# Minibinder design against a Dietzia PD-(D/E)XK nuclease family protein

The target was a PD-(D/E)XK nuclease family protein from an unclassified Dietzia. Its binding site combined a largely hydrophobic helical surface with neighbouring strands and loops that carried several acidic side chains.

Target sequence: ALGLGGGFGGTRTPEAVEEMVAVARTALTSEPVRRAAARPHWAELPVAGTLATADGTPVAVDGVVDLVVDEPDGSLSVIDYKTDVAVTSGTVDEYLIQLCAYAELLATTTGRTVSRVELVFCRGNRATVIGRDLS

Starting minibinder, 63 residues: MSRREWIEEMVRLKRAWLEEVKRLAKEGIVREYSGNETVQQLGFQVIGQYADLQLEKFARSLL

Structure prediction before any mutation:
């Protein structure tokens, strides 16, 4: 292995397997993912749509939302895993902007309110969760 | 990697995660899920995403 940041096809090694399990454990023990698992939800949900730029030119947007949760109040919430990065304040803003764009497409497509977006950083013993209520 | 090695690796990953799900269930962390199948599926989603990112990083390093 080249040793440059974890295994490639190297899920064969015991260390790589343990790392993958640890990332999943961190995600699944986090509050947002535990809530999602106990609720109606959709995983790996494609979203697509057109956003208009300031000059009116349509831009096609195509993405996959990691997890969408059907909340008790009738709204949707959106959860995005970050599995290979540490949290920093600068990257959080960029991730939230992207996630909010997906939430807007989801709201438009479904006709439902998306009330919250959450980033779940899965590196470490416990997830770092950063969320924003949408209004 | 041969087909047999790939199958063996997939089995190893599945077993490792299933053992962790059993442990989480015994600790009461996931006992409220309707079944371990939901936790298994979400865990494989996370594992798949992480594995795909590692594969992509390695492929780019070869270019």
């Amino acid at each position: 292995a080249l040793g440059l940041g974890g295994g490639f096809g190297g899920t064969r090694t015991p260390e790589a397997v343990e790392e993958m399990v640890a990332v999943a454990r961190t995600a699944l023990t986090s509050e947002p993912v535990r809530r999602a698992a106990a609720r109606p939800h959709w995983a790996e949900l494609p979203v697509a749509g057109t956003l208009a730029t300031a000059d009116g030119t349509p831009v096609a947007v195509d993405g996959v939302v990691d997890l969408v949760v059907d909340e008790p109040d009738g709204s949707l919430s959106v959860i995005d895993y970050k599995t290979d990065v540490a949290v920093t304040s600068g990257t959080v803003d960029e991730y939230l902007i992207q996630l909010c764009a997906y939430a807007e497409l989801l709201a438009t497509t479904t006709g439902r309110t998306v009330s919250r977006v959450e980033l779940v950083f899965c590196r470490g013993n416990r997830a770092t969760v950063i969320g924003r209520d949408l209004s | 990697m041969s087909r047999r090695e790939w199958i063996e690796e997939m089995v190893r990953l599945k077993r490792a995660w299933l053992e962790e799900v059993k442990r989480l269930a015994k600790e009461g962390i996931v006992r409220e899920y309707s079944g371990n199948e939901t936790v298994q599926q979400l865990g494989f989603q996370v594992i798949g995403q992480y594995a795909d990112l590692q594969l992509e990083k390695f492929a780019r390093s070869l270019l």

The binder met the target with two helices joined by a loop. Each variant made one substitution in the template, meaning the best design up to that point. All structures and effects on binding described here came from computer prediction, and none was measured in a laboratory.

## 1. S34→P

Binder S34 lay in the loop between the helices and made no lasting contact with the target. Proline there brought a large predicted gain, and the variant became the template.

P34 also stayed clear of the target, while binder I29 lost contact with target T29 and binder Y33 with target A37. These contacts did not explain the gain. Proline restricts the backbone, so it may have stiffened the loop in a useful shape.

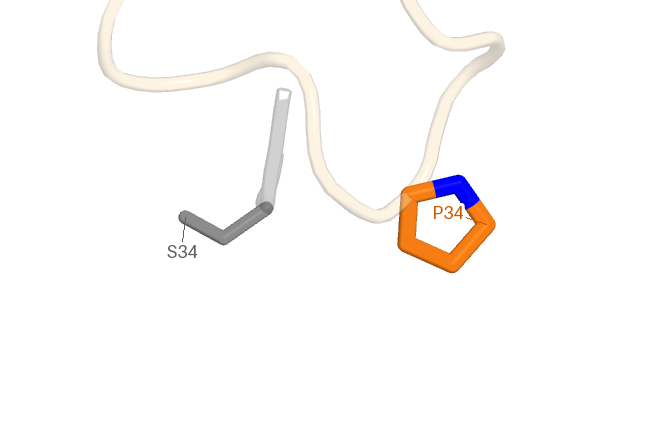
S34→P, with the old binder laid onto the new pose, the old side chain gray and the new one orange; target residues, blue in close-ups, were too distant to draw. Each close-up shows one of several predicted models, with close polar atoms joined by dashes; the description keeps to bonds found in a majority of the models.

## 2. I47→R

Binder I47, in the second helix, rested against target A24. The arginine variant was predicted to bind far worse and was dropped.

It could not be placed reliably on the target. A long, charged side chain was probably hard to accommodate against this nonpolar part of the target helix.

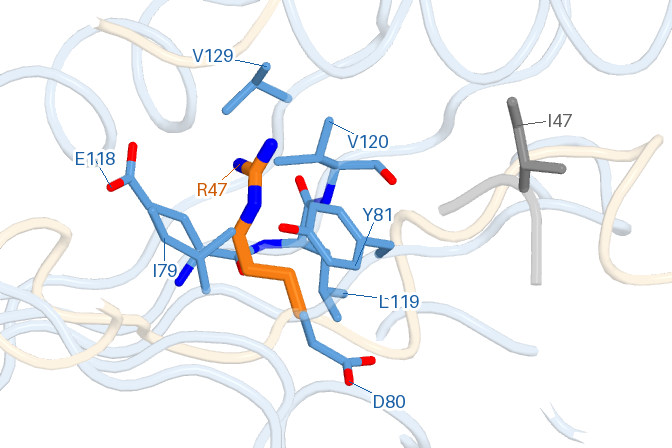
I47→R, with the variant laid onto the template's pose, alongside target I79, D80, Y81, E118, L119, V120 and V129.

## 3. T38→S

Early in the second helix, binder T38 touched target A37 and H41. Serine came out ahead in the prediction and was carried forward.

S38 kept the contact with A37 but not with H41. Elsewhere, binder E9, L42 and I47 gained contacts with target T11, L67 and M20, respectively. Removing threonine's methyl group may have let the helix settle more snugly.

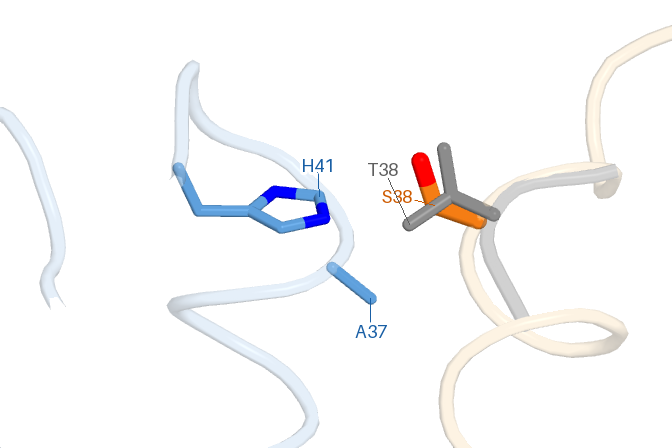
T38→S beside target A37 and H41.

## 4. K57→R

Binder K57, late in the second helix, lay against target D84 and formed a salt bridge with it. Arginine left predicted binding essentially unchanged, so the template kept lysine.

R57 found no stable partner, and binder F58 lost its contact with target F8. The salt bridge therefore seemed to contribute little, as is common for ion pairs exposed to water.

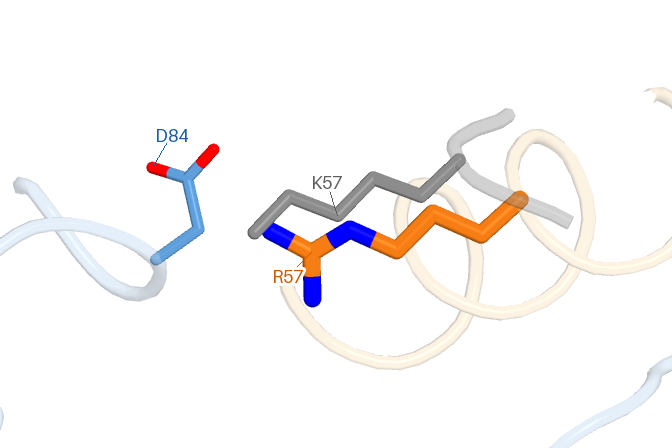
K57→R beside target D84.

## 5. Q49→S

From the middle of the second helix, binder Q49 made a hydrogen bond to target D66. With serine, the modelled interaction became much weaker, and the template stood.

S49 held no consistent contact, and target F8 touched binder A51 in place of F58. Serine can form hydrogen bonds, but it was probably too short to reach the aspartate.

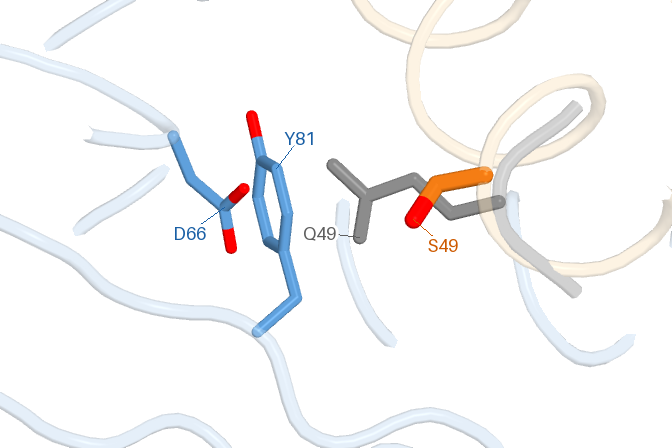
Q49→S with target D66 and Y81.

## 6. Q49→F

Binder Q49, the hydrogen-bond partner of target D66, was next replaced by phenylalanine. The result was a large predicted loss, and the substitution was not kept.

The ring lay against target E44, D66 and Y81, and binder W6 picked up target F8. However, the D66 bond was gone, binder Q45 lost its hydrogen bond to target Y81, and binder I47 left target M20. Nonpolar bulk beside acidic groups apparently could not replace the polar interactions.

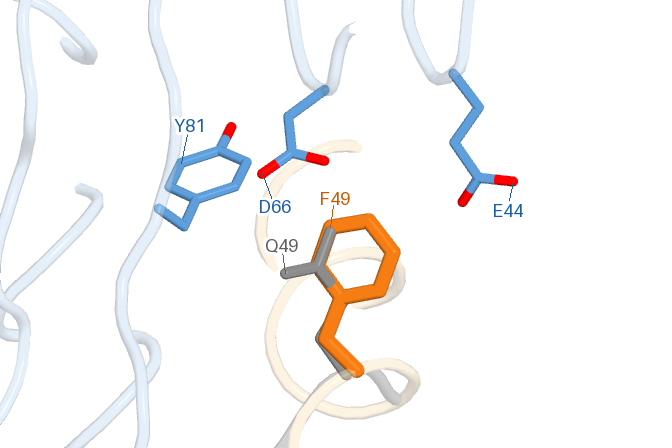
Q49→F with target E44, D66 and Y81.

## 7. V46→H

Binder V46, in the second helix, nestled among target V23, A24, A27 and Y81. Histidine came out far behind in the prediction, so valine stayed.

No dependable bound arrangement emerged. The pocket was mostly hydrophobic, and the larger, more polar imidazole ring likely suited neither its size nor its chemistry.

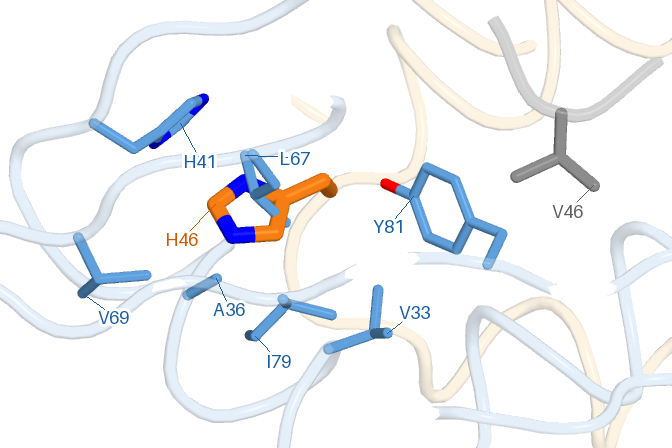
V46→H, with the variant laid onto the template's pose, alongside target V33, A36, H41, L67, V69, I79 and Y81.

## 8. S38→L

Binder S38 sat against target A37 near the beginning of the second helix. Leucine made the modelled interaction far weaker, and the template retained serine.

The variant's position on the target was uncertain, so its contacts could not be interpreted. Together with the advantage of serine over threonine, the result suggested that there was little room beside A37.

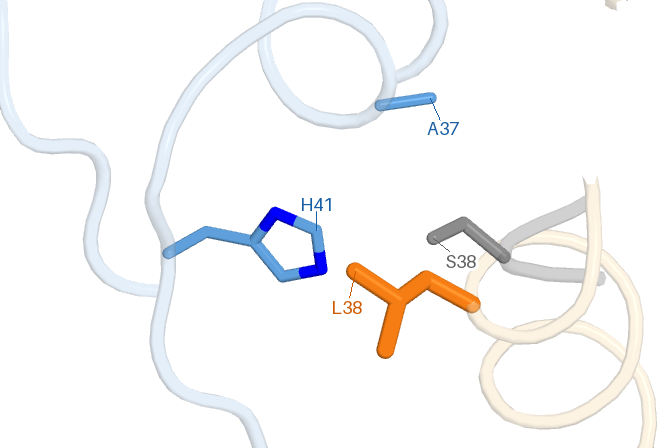
S38→L beside target A37 and H41.

## 9. Q49→N

This substitution kept the amide with which binder Q49 bonded to target D66 but shortened the side chain by one methylene group. The variant was predicted to bind worse and was set aside.

N49 only grazed target E44, D66, Y81 and T83, and target F8 again exchanged binder F58 for A51. The loss was milder than with serine or phenylalanine, which suggested that an amide suited the site but needed glutamine's reach to form the bond.

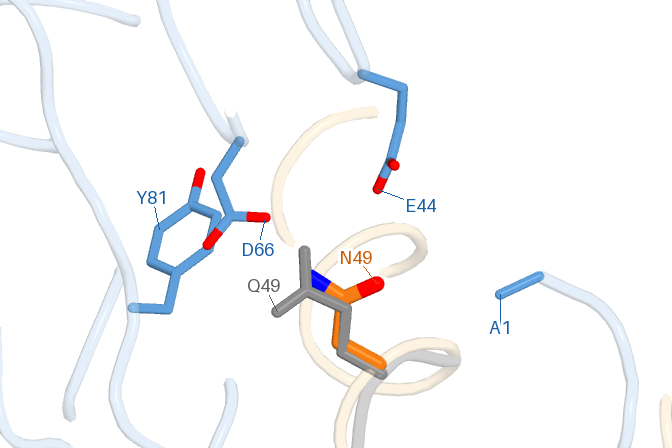
Q49→N with target A1, E44, D66 and Y81.

## 10. Y50→N

Binder Y50, in the second helix, made hydrogen bonds to target E19 and R123 and lay against target E19, M20, V23 and T83. Asparagine produced a large predicted loss, leaving the template as it was.

The prediction did not settle on a trustworthy complex. This template may have relied on tyrosine's ring and hydroxyl to hold its position, or asparagine, a poor helix former, may have unsettled the helix.

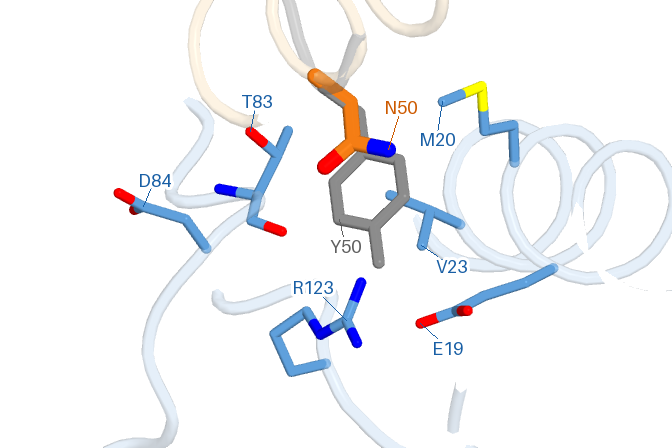
Y50→N with target E19, M20, V23, T83, D84 and R123.

## 11. G28→T

Binder G28, near the end of the first helix, had no persistent contact with the target. The threonine variant was predicted to bind far better and became the template.

T28 rested on target V21, and the binder shifted its pose. Binder L13 moved from target V17 and M20 to target F8, which binder K14 also reached. Binder W17 gained target G7, while binder E9 lost target T11. Threonine offered a packing surface that glycine lacked, but the gain may have owed as much to the repositioned first helix as to that contact.

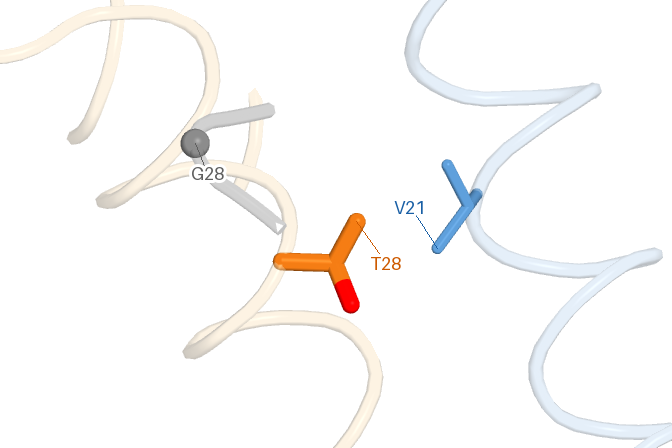
G28→T, with the old binder laid onto the new pose, beside target V21.

## 12. W17→T

In the shifted pose, binder W17 of the first helix spread across target L4, G7, F8, T11 and A16 and made a hydrogen bond to target T13. Threonine came out level in the prediction and was not adopted.

T17 touched only target F8, which binder F58 no longer reached. Despite its broad footprint, tryptophan seemed to add little, perhaps because much of the surface it covered was flexible.

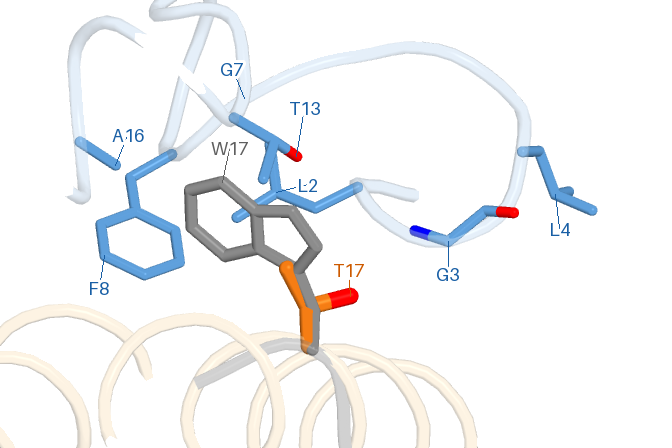
W17→T with target L2, G3, L4, G7, F8, T13 and A16.

## 13. E20→T

Binder E20, in the first helix, only brushed target L4. The modelled interaction was about as strong with threonine, and glutamate remained.

T20 lightly touched target L2, and binder W17 gained a contact there too. In the starting design E20 had formed a salt bridge with target R25, but it now appeared too peripheral for its charge to matter.

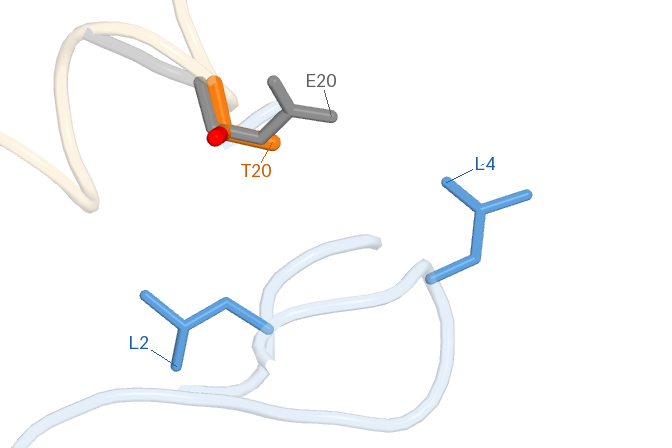
E20→T near target L2 and L4.

## 14. Y50→S

Binder Y50 still bonded to target E19 and R123, and its side chain contacted target E19, M20, V23, T83 and D84. Serine gave neither a clear predicted gain nor a loss, so tyrosine was kept.

S50 merely skimmed target M20 and T83, and binder K22 lost contact with M20. The contacts did not explain why serine was tolerated when asparagine had not been. The repositioned first helix may have made tyrosine dispensable, but both the template and the replacement differed, so the cause remained open.

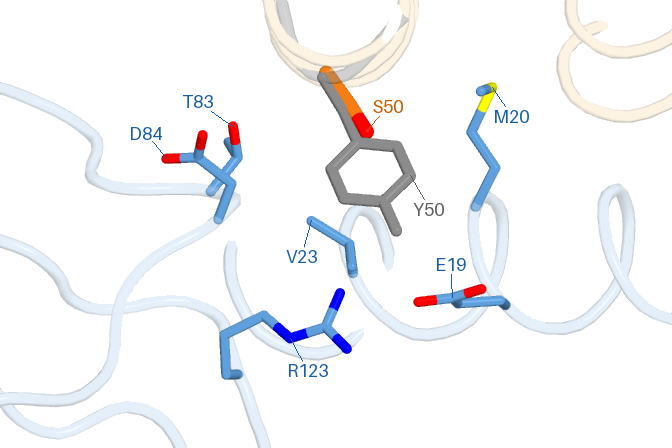
Y50→S with target E19, M20, V23, T83, D84 and R123.

## 15. W17→E

Glutamate replaced binder W17, which covered target L4, G7, F8, T11 and A16 and bonded to target T13. Predicted binding hardly moved, and the template was unchanged.

E17 made only glancing contact with target L4, G7, F8 and T11. With both a small polar residue and a charged one tolerated, this position probably bore little of the interaction.

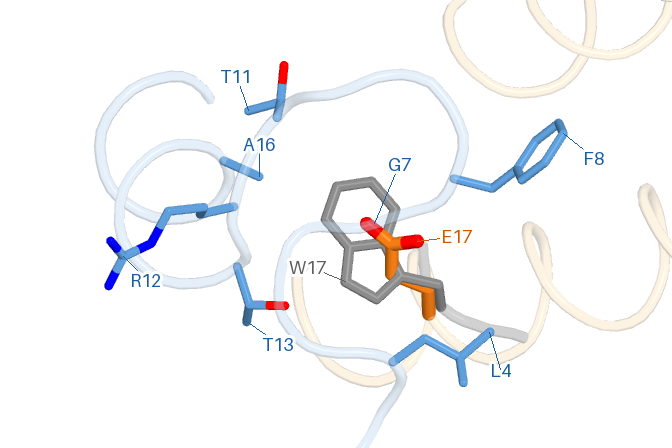
W17→E with target L4, G7, F8, T11, R12, T13 and A16.

## 16. A25→L

Binder A25, in the first helix, pressed against target M20. Leucine fell far behind in the prediction and was discarded.

L25 touched target M20 and V21, and binder S38 gained packing against target A37. Meanwhile, binder W17 lost target F8 and T11 and its hydrogen bond to target T13. Because W17 had been replaceable, those losses more likely signalled a displaced helix than caused the drop. Leucine may have acted as a wedge where alanine allowed a close approach.

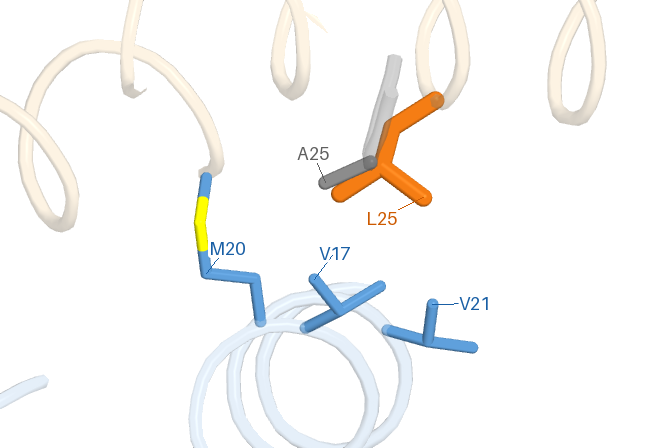
A25→L with target V17, M20 and V21.

## The resulting design

The best design overall was variant 11, which carried S34→P, T38→S and G28→T. It was predicted to bind far better than the starting design, and its interface was modelled with confidence.

Final sequence: MSRREWIEEMVRLKRAWLEEVKRLAKETIVREYPGNESVQQLGFQVIGQYADLQLEKFARSLL

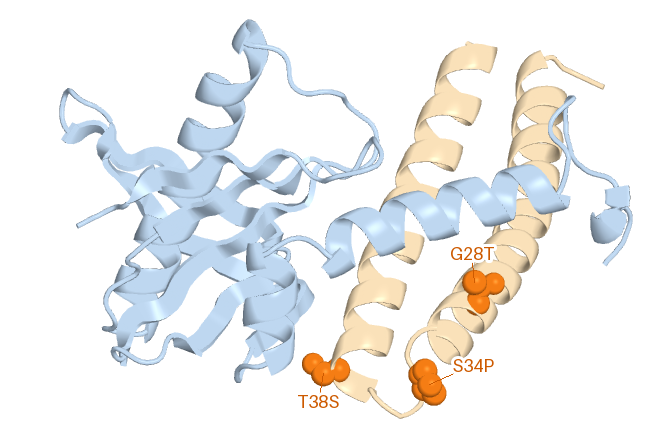
The whole final complex, with the target pale blue, the binder pale orange and the side chains from S34→P, T38→S and G28→T as orange spheres.

## What the predictions favored

Along the binder's second helix, the predictions favored aliphatic side chains facing the target's hydrophobic surface. V46 fitted among target V23, A24, A27 and Y81, with I47 beside it on A24, and histidine at 46 or arginine at 47 caused large predicted losses. Binder position 49 favored glutamine, polar and long enough to reach target D66, over shorter or aromatic residues. Binder L42 added hydrophobic packing and Q45 bonded to target E44, Y81 and the D66 backbone, although neither position was varied.

Where the proteins came close, compact side chains were favored: serine at binder position 38 against target A37, and alanine at 25 against target M20. Leucine was the residue to avoid at both. Threonine at binder position 28, on target V21, and proline at 34 in the connecting loop gave the large predicted gains, plausibly by influencing how the helices sat.

Binder W17 and E20 tolerated the substitutions tried in the final pose, as K57 had earlier. Y50 was the cautious choice, since serine was neutral in the final template but asparagine was costly in an earlier one. Overall, the predictions favored a close hydrophobic fit and a preserved hydrogen bond to target D66 over bulkier side chains that simply touched more of the target.